Client: What is the target, and where does the antibody sit on it?

Consultant: It is a BRCT domain-containing protein from a Dehalococcoidia bacterium. The site centers on a helix, with neighboring loops and strands.

Client: Here is the target sequence: MAEKVETEKLPLAGKEFVITGRLESLSRQEAEEKIKALGGTAKDNVTKKTTYLVRGADPGGTKLVKAQELGTPQIDEKELLRILEGKS

And the starting antibody Fv: VH: QVQLVQSGGEVKKPGASVKVSCKASGYDFEDSTISWVRQAPGQGLEWMGWILPFNGKTNYEQKFQGRVTMTTDTSTGTAYMELRSLTSDDTAVYYCARREEGGDSGDYTVALDVWGQGTTVTVSS VL: DIQLTQSPDSLAVSLGERATINCKSSQSLSDSDEQKSVLAWYQQKPGQPPKLLIYWASTRASGVPDRFSGSGSGTDFTLTISSLQAEDVAVYYCQQLYNLSLTFGGGTKVDIK

Structure prediction before any mutation:
Amino acid sequence: MAEKVETEKLPLAGKEFVITGRLESLSRQEAEEKIKALGGTAKDNVTKKTTYLVRGADPGGTKLVKAQELGTPQIDEKELLRILEGKS
Amino acid sequence: QVQLVQSGGEVKKPGASVKVSCKASGYDFEDSTISWVRQAPGQGLEWMGWILPFNGKTNYEQKFQGRVTMTTDTSTGTAYMELRSLTSDDTAVYYCARREEGGDSGDYTVALDVWGQGTTVTVSS
Amino acid sequence: DIQLTQSPDSLAVSLGERATINCKSSQSLSDSDEQKSVLAWYQQKPGQPPKLLIYWASTRASGVPDRFSGSGSGTDFTLTISSLQAEDVAVYYCQQLYNLSLTFGGGTKVDIK
């Protein structure tokens, strides 16, 4: 009766993303939906819980500042797409 | 409630150092940067730098680089600012102030929303 | 580095009249995600620490009277006190929080005429 761990095996379970700036290949909403579909979460603010800041074009200053202060890993759109396709 | 309470005023001679404390309460100390801001008599506000208690990261204004050290003690919720090689130009009121970290949304106060009462440092021969 | 220039340096306004304070930034403070400018205004009365009035250029902080309003975007910002009261005699500062270095303007002293 203890097989319920399967829901925690989604590829992005426990991963929290914040997107800043414009993405070229998909809208921000589309990216967030794909993250959620893989078990991840998308938030609007960078905190100590944030796994990645995804940097698009013309990124927002406040999110960049917080990521720099916290040491949050930053990835670009290419890396995000690899993660969403299961190729990291 | 959220408070920042600073150590008492000090009189120093040129060449000495001063270390001002700032005791935080009423919020998660690790999560918000603490800035230090000073004000010489009759002058404006001068930002000196900030520290993030979560990871100890600092950013100092260029003018103070090499003379200032900002630290925290997370067990007591206290921030410290030490200024070395004092001159009479360092006579000022020294403030600590926090910037709210915010929650999961981007709807937060992007400003120094809580300030300490100030610590007067007088440098005279 | 971002520089903030406040004008005027001092201002005398009759009770009940409008006070207008300007702050100009050497570069844009607009956050592309929020489409708001990362600019705050503070009030400082003699012998007291600064008090936050406005953040995000136009958002009033909790407990701040309605007569205080902020406006502007990009590089040009204004703090307006719509009907000056005796307790509004103070020095007012703008501050940018757009980057890691938190720059203040030089301050504007507001007095009663």
């Amino acid at each position: 009766m203890a097989e319920k761990v399967e829901t925690e095996k989604l590829p992005l379970a426990g991963k929290e993303f914040v997107i800043t700036g414009r993405l070229e290949s998909l809208s921000r909403q589309e990216a967030e939906e794909k993250i959620k579909a893989l078990g991840g979460t998308a938030k609007d603010n960078v905190t100590k819980k944030t796994t990645y800041l995804v940097r698009g074009a013309d990124p927002g200053g406040t999110k960049l500042v917080k990521a720099q202060e916290l040491g949050t890993p930053q990835i670009d759109e290419k890396e995000l797409l690899r993660i969403l396709e299961g190729k990291s | 409630q959220v408070q920042l309470v600073q150590s008492g005023g000090e009189v120093k001679k040129p060449g000495a150092s001063v270390k001002v404390s700032c005791k935080a309460s009423g919020y998660d100390f690790e999560d918000s940067t603490i800035s230090w801001v000073r004000q010489a008599p009759g002058q404006g506000l001068e930002w000196m730098g900030w520290i993030l208690p979560f990871n100890g990261k600092t950013n100092y204004e260029q003018k103070f680089q090499g003379r200032v050290t900002m630290t925290t003690d997370t067990s007591t919720g206290t921030a410290y600012m030490e200024l070395r090689s004092l001159t009479s130009d360092d006579t000022a009121v020294y403030y600590c102030a926090r910037r709210e970290e915010g929650g999961d949304s981007g709807d937060y106060t992007v400003a120094l929303d809580v300030w300490g009462q100030g610590t007067t440092v007088t440098v005279s021969s | 580095d971002i520089q903030l220039t406040q004008s005027p340096d001092s201002l005398a306004v009759s009770l009940g009249e409008r006070a207008t304070i300007n702050c100009k930034s050497s570069q844009s403070l607009s956050d592309s995600d929020e489409q708001k400018s990362v600019l705050a205004w503070y009030q400082q009365k003699p012998g007291q620490p600064p008090k936050l009035l406005i953040y995000w250029a136009s958002t009033r902080a909790s407990g701040v009277p309605d007569r205080f309003s902020g406006s502007g975007s990009g590089t040009d910002f204004t703090l307006t006190i719509s009907s000056l009261q005796a307790e509004d005699v103070a020095v007012y500062y703008c501050q940018q929080l757009y980057n890691l270095s938190l720059t203040f303007g030089g301050g504007t002293k507001v007095d009663i005429k």

Consultant: Every structure and effect we discuss is a computational prediction, not a measurement. Antibody residues are marked HC for heavy chain or LC for light chain; unmarked residues are the target's. Numbering runs sequentially along each chain.

Client: With the starting design as the reference, what about HC Glu101→Phe, HC Val110→Leu, LC Asn99→Asp and LC Leu100→Arg together?

Consultant: The HC Glu101 backbone hydrogen-bonds to Asn45 and Lys66, while LC Leu100 rests against Val65 and Gln68. HC Val110 grazes Thr62, and LC Asn99 grazes Val65. The variant ranks far worse. No reliable complex emerges, and no single substitution can be blamed.

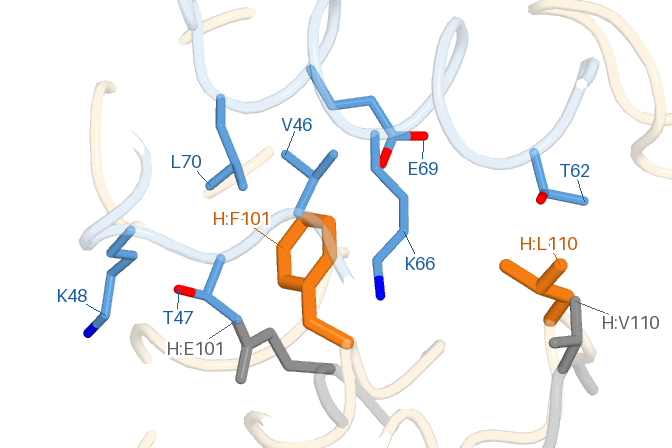
HC Glu101→Phe and HC Val110→Leu near Thr62, Lys66 and Leu70, with old side chains gray, new ones orange and target residues blue. Each close-up shows one of several predicted models, with close polar atoms joined by dashes; the discussion ignores those that don't recur across predictions.

Client: And LC Asp33→Tyr alone?

Consultant: This CDR-L1 aspartate forms salt bridges with Arg28 and Lys63, and hydrogen-bonds to Thr20 and the Gly21 backbone. The substitution is predicted to diminish binding sharply, leaving the antibody's placement uncertain. A bulky, neutral ring probably cannot replace a compact carboxylate between two positive charges.

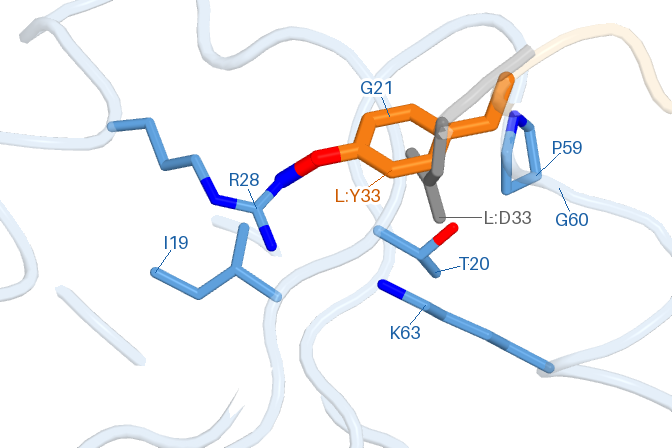
LC Asp33→Tyr with Thr20, Arg28 and Lys63.

Client: What does HC Leu52→Phe do?

Consultant: The leucine, in CDR-H2, lies against Glu69 and Leu70. Phenylalanine underperforms in silico. It touches both, but the HC Glu30 salt bridge to Lys48 and the HC Asp104 backbone bond to Asp44 disappear. The larger ring may nudge neighboring loops out of place.

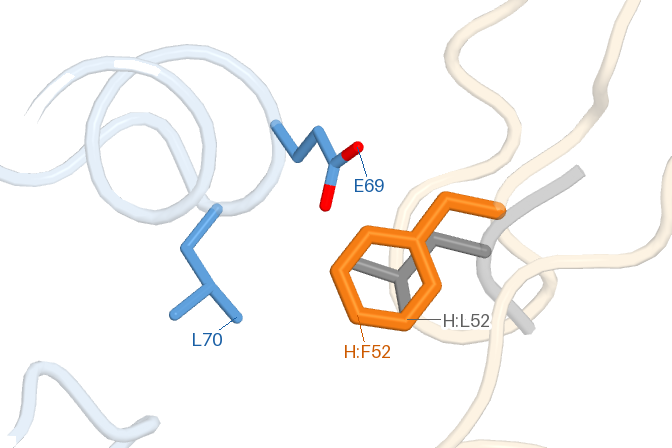
HC Leu52→Phe beside Glu69 and Leu70.

Client: How about HC Gly106→Tyr?

Consultant: This CDR-H3 glycine only brushes Asp44 and Asn45. The variant comes out behind in the prediction. Tyrosine merely skims Asp44, and HC Asp104 loses its backbone bonds to Asp44 and Asn45. Glycine may allow a loop shape that tyrosine resists.

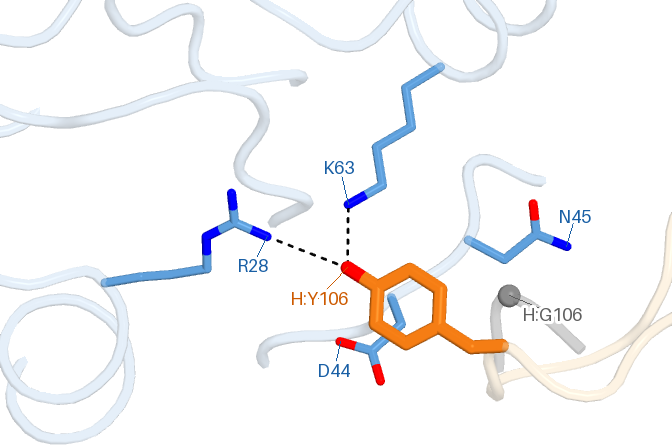
HC Gly106→Tyr near Asp44 and Asn45.

Client: Suppose we combine HC Asp28→Ser, HC Asp31→Gln, HC Arg99→Tyr and LC Ser32→Met?

Consultant: HC Asp28 grazes Lys48, HC Asp31 forms a salt bridge with it, and HC Arg99 pairs with Glu69. LC Ser32 hydrogen-bonds to the backbone from Asp58 to Gly60. The combination is computed to be strongly unfavorable, with no dependable pose. Removing two salt bridges and a small hydrogen-bonding group is a plausible cause, though their shares are unknown.

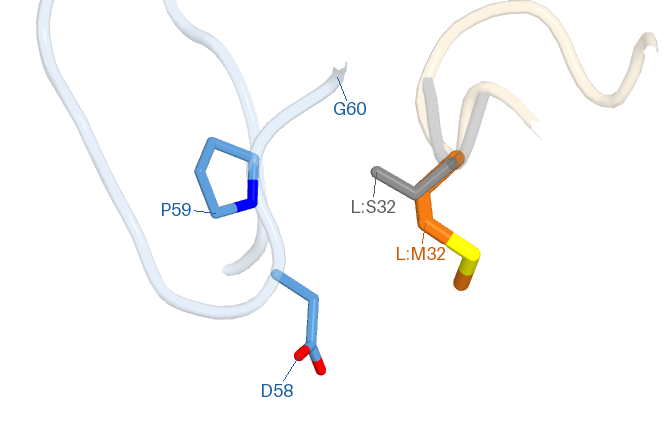
LC Ser32→Met with Asp58, Pro59 and Gly60.

Client: What happens with HC Thr33→Lys?

Consultant: The threonine, in CDR-H1, just reaches Glu69. Lysine ranks worse. It makes a salt bridge to Glu69, but HC Arg99 loses its own. The HC Asp104 backbone bond to Asn45 and the LC Trp56 contact with Thr62 also go. The new charge seems to compete for a partner already taken.

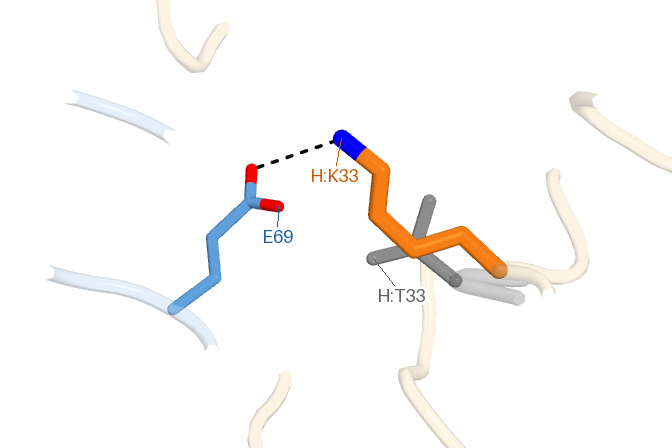
HC Thr33→Lys beside Glu69.

Client: And HC Glu101→Leu?

Consultant: This CDR-H3 glutamate bonds to Asn45 and Lys66 through its backbone. Leucine is predicted to boost binding, and the variant becomes the reference. It keeps those bonds and adds packing against Leu70, while HC Tyr108 gains a hydrogen bond to Lys66. A nonpolar side chain probably suits the neighborhood of Leu70 better than a charge.

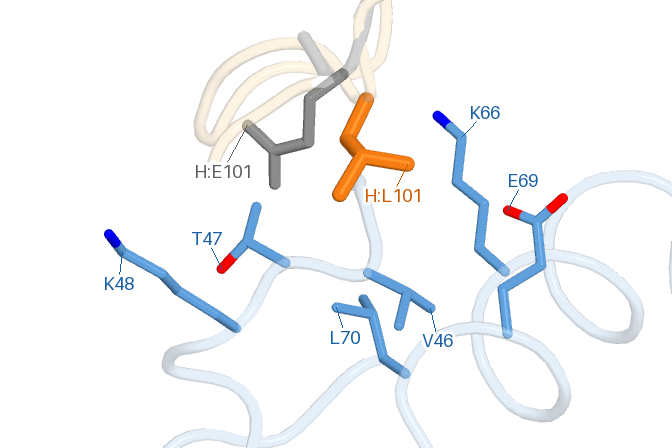
HC Glu101→Leu with Lys66, Glu69 and Leu70.

Client: From there, what about HC Asp31→Ser, HC Leu101→Met, HC Asp104→Ile and LC Ser32→Ala?

Consultant: HC Asp31 and HC Asp104 pair with Lys48 and Lys43 respectively, HC Leu101 meets Leu70, and LC Ser32 bonds to the backbone around Pro59. This variant falls far behind in the prediction. Its contacts cannot be read reliably, but losing two acids and a hydrogen-bonding hydroxyl together may cost too much.

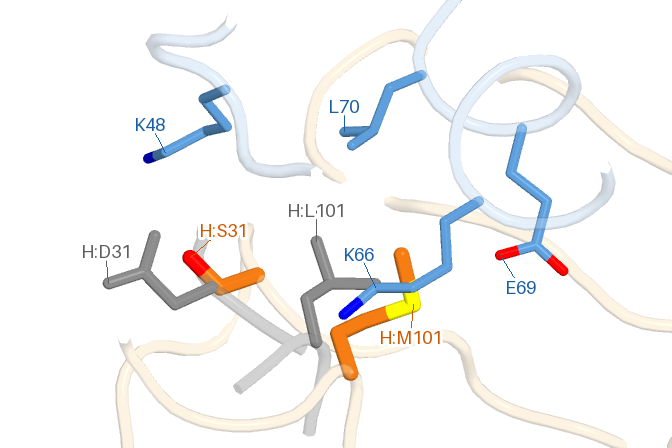
HC Leu101→Met and HC Asp31→Ser near Lys48, Lys66 and Leu70.

Client: How does HC Lys57→Trp fare?

Consultant: The lysine, in CDR-H2, hydrogen-bonds to the Gln68 backbone and leans on Glu69. Tryptophan underperforms badly in silico, yielding no trustworthy complex. Its rigid rings may not fit where a slender polar chain reaches the end of the helix.

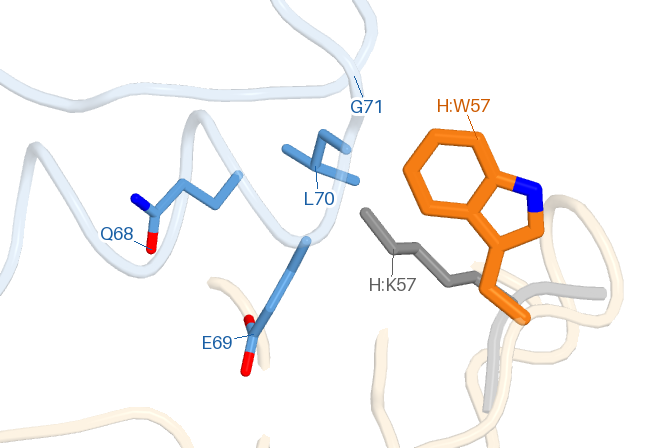
HC Lys57→Trp with Gln68, Glu69 and Gly71.

Client: What of HC Phe54→Tyr, HC Lys57→Arg, HC Asp104→Glu and LC Leu100→Ala?

Consultant: HC Phe54 covers Lys48 and Leu70, and HC Lys57 bonds to Gln68. HC Asp104 pairs with Lys43 but sits near the like-charged Glu16, while LC Leu100 now contacts Val65 and Glu69. The set ranks better and becomes the reference.

HC Tyr54 keeps both contacts. HC Arg57 retains the Gln68 bond and reaches Gly71, HC Glu104 shifts to Thr47 and a salt bridge with Lys49, and LC Ala100 makes only faint contact. Elsewhere, HC Thr33 settles against Glu69 and LC Tyr98 against Gly61. Keeping each side chain's character while adjusting its size may refine the fit, but none earns individual credit.

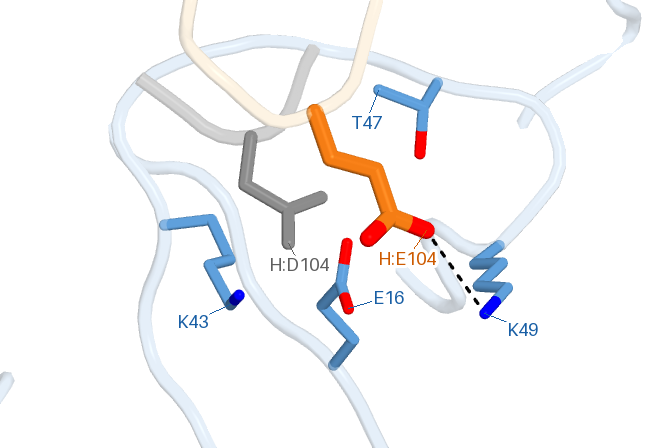
HC Asp104→Glu with Glu16, Lys43, Thr47 and Lys49.

Client: And HC Leu52→Tyr with LC Asp31→His, LC Asn99→Trp and LC Ala100→Thr?

Consultant: HC Leu52 touches Glu69 and Leu70. LC Asp31 hydrogen-bonds to Gly61 and Thr62 at the start of the helix, while LC Asn99 and LC Ala100 skim Val65. The variant ranks far worse and has no convincing placement. Aspartate typically suits the exposed backbone amides where a helix begins, so its loss may matter, as may the added bulk.

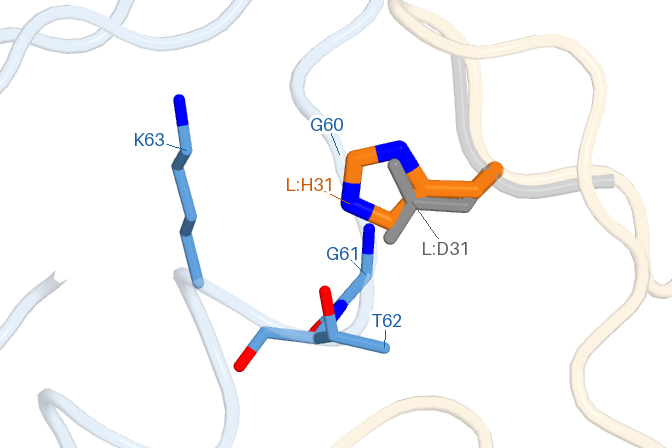
LC Asp31→His, overlaid on the earlier design's pose, near Gly60, Gly61 and Thr62.

Client: What about LC Leu102→Phe?

Consultant: This CDR-L3 leucine has no consistent contact with the target. The variant outperforms the reference in silico and replaces it. Phenylalanine reaches Val65 and HC Trp50 gains contact with Gln68, although HC Glu104 loses its bridge to Lys49. The larger side chain probably fills space beside the helix.

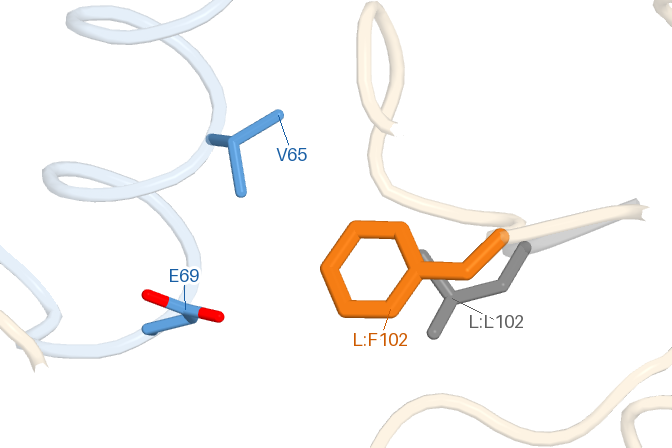
LC Leu102→Phe near Val65 and Glu69.

Client: How does HC Leu52→Ile compare?

Consultant: The leucine still rests on Glu69 and Leu70. Isoleucine ranks about the same, so the reference stays. It keeps only Glu69, which HC Thr33 stops packing against. However, HC Leu101 regains contact with Leu70 and the HC Glu30 backbone bonds to Lys48, so gains and losses may cancel.

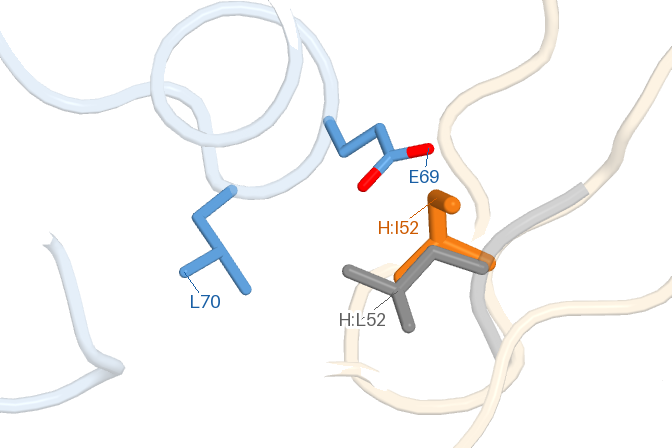
HC Leu52→Ile beside Glu69 and Leu70.

Client: And HC Tyr54→Val?

Consultant: This CDR-H2 ring spans Lys48 and Leu70. Valine is computed to be unfavorable. It retains only Lys48, apparently being too short to cover both.

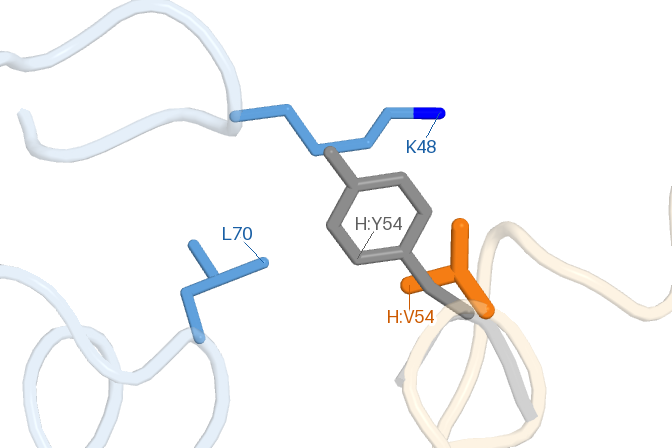
HC Tyr54→Val with Lys48 and Leu70.

Client: What does HC Arg57→Asn do?

Consultant: The arginine bonds to the Gln68 backbone and touches Gly71. The variant comes out level in the prediction and is not kept. Asparagine bonds to the Glu69 backbone instead, suggesting that either backbone partner serves.

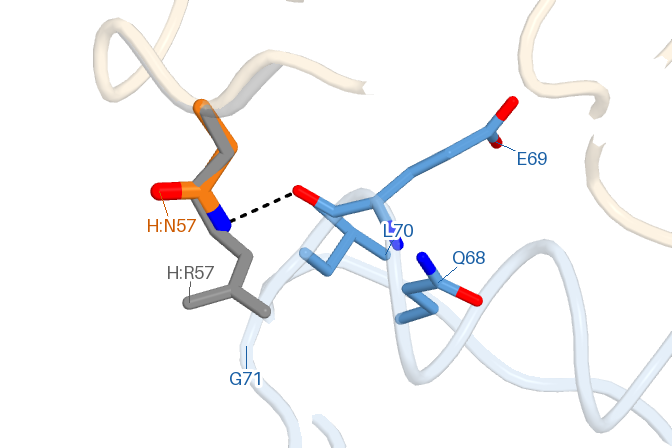
HC Arg57→Asn near Gln68, Glu69 and Gly71.

Client: And LC Asn99→Ser?

Consultant: The asparagine, in CDR-L3, only brushes Val65. Predicted binding is essentially unchanged, and the reference stands. Serine makes the same glancing contact, so probably neither contributes much.

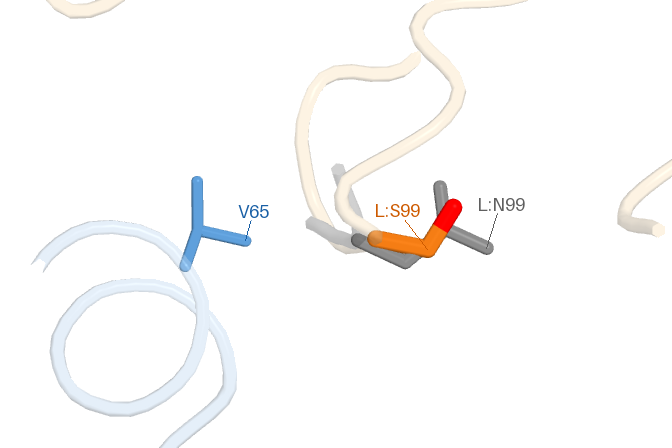
LC Asn99→Ser beside Val65.

Client: Which design is best overall?

Consultant: The one carrying HC Phe54→Tyr, HC Lys57→Arg, HC Glu101→Leu, HC Asp104→Glu, LC Leu100→Ala and LC Leu102→Phe. It ranks far better than the start, and its interface is modelled with confidence.

Its sequence is: VH: QVQLVQSGGEVKKPGASVKVSCKASGYDFEDSTISWVRQAPGQGLEWMGWILPYNGRTNYEQKFQGRVTMTTDTSTGTAYMELRSLTSDDTAVYYCARRELGGESGDYTVALDVWGQGTTVTVSS VL: DIQLTQSPDSLAVSLGERATINCKSSQSLSDSDEQKSVLAWYQQKPGQPPKLLIYWASTRASGVPDRFSGSGSGTDFTLTISSLQAEDVAVYYCQQLYNASFTFGGGTKVDIK

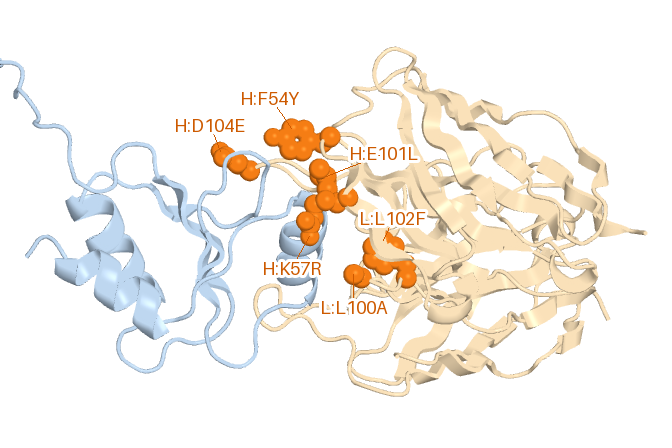
The whole final complex, with the target pale blue, the antibody pale orange and side chains that differ from the start as orange spheres.

Client: So what does this target want from a binder?

Consultant: The predictions favor small polar residues where the helix begins: LC Asp33 between Arg28 and Lys63, with LC Asp31 and LC Ser32 bonding to the target's backbone. They also favor complementary charges, with HC Asp31 at Lys48, HC Arg99 at Glu69 and HC Glu104 at Lys43, its partner in the final model. Of these, only LC Asp33 is changed in isolation.

Along the helix, they favor nonpolar side chains of fitting size: HC Leu101, LC Phe102 against Val65, leucine or isoleucine at HC 52, and an aromatic ring at HC 54 spanning Lys48 and Leu70. HC 57 suits a polar hydrogen-bond donor.

They disfavor aromatic bulk at LC 33, HC 52, HC 57 and HC 106, a second positive charge competing for Glu69, and stripping away several polar contacts at once.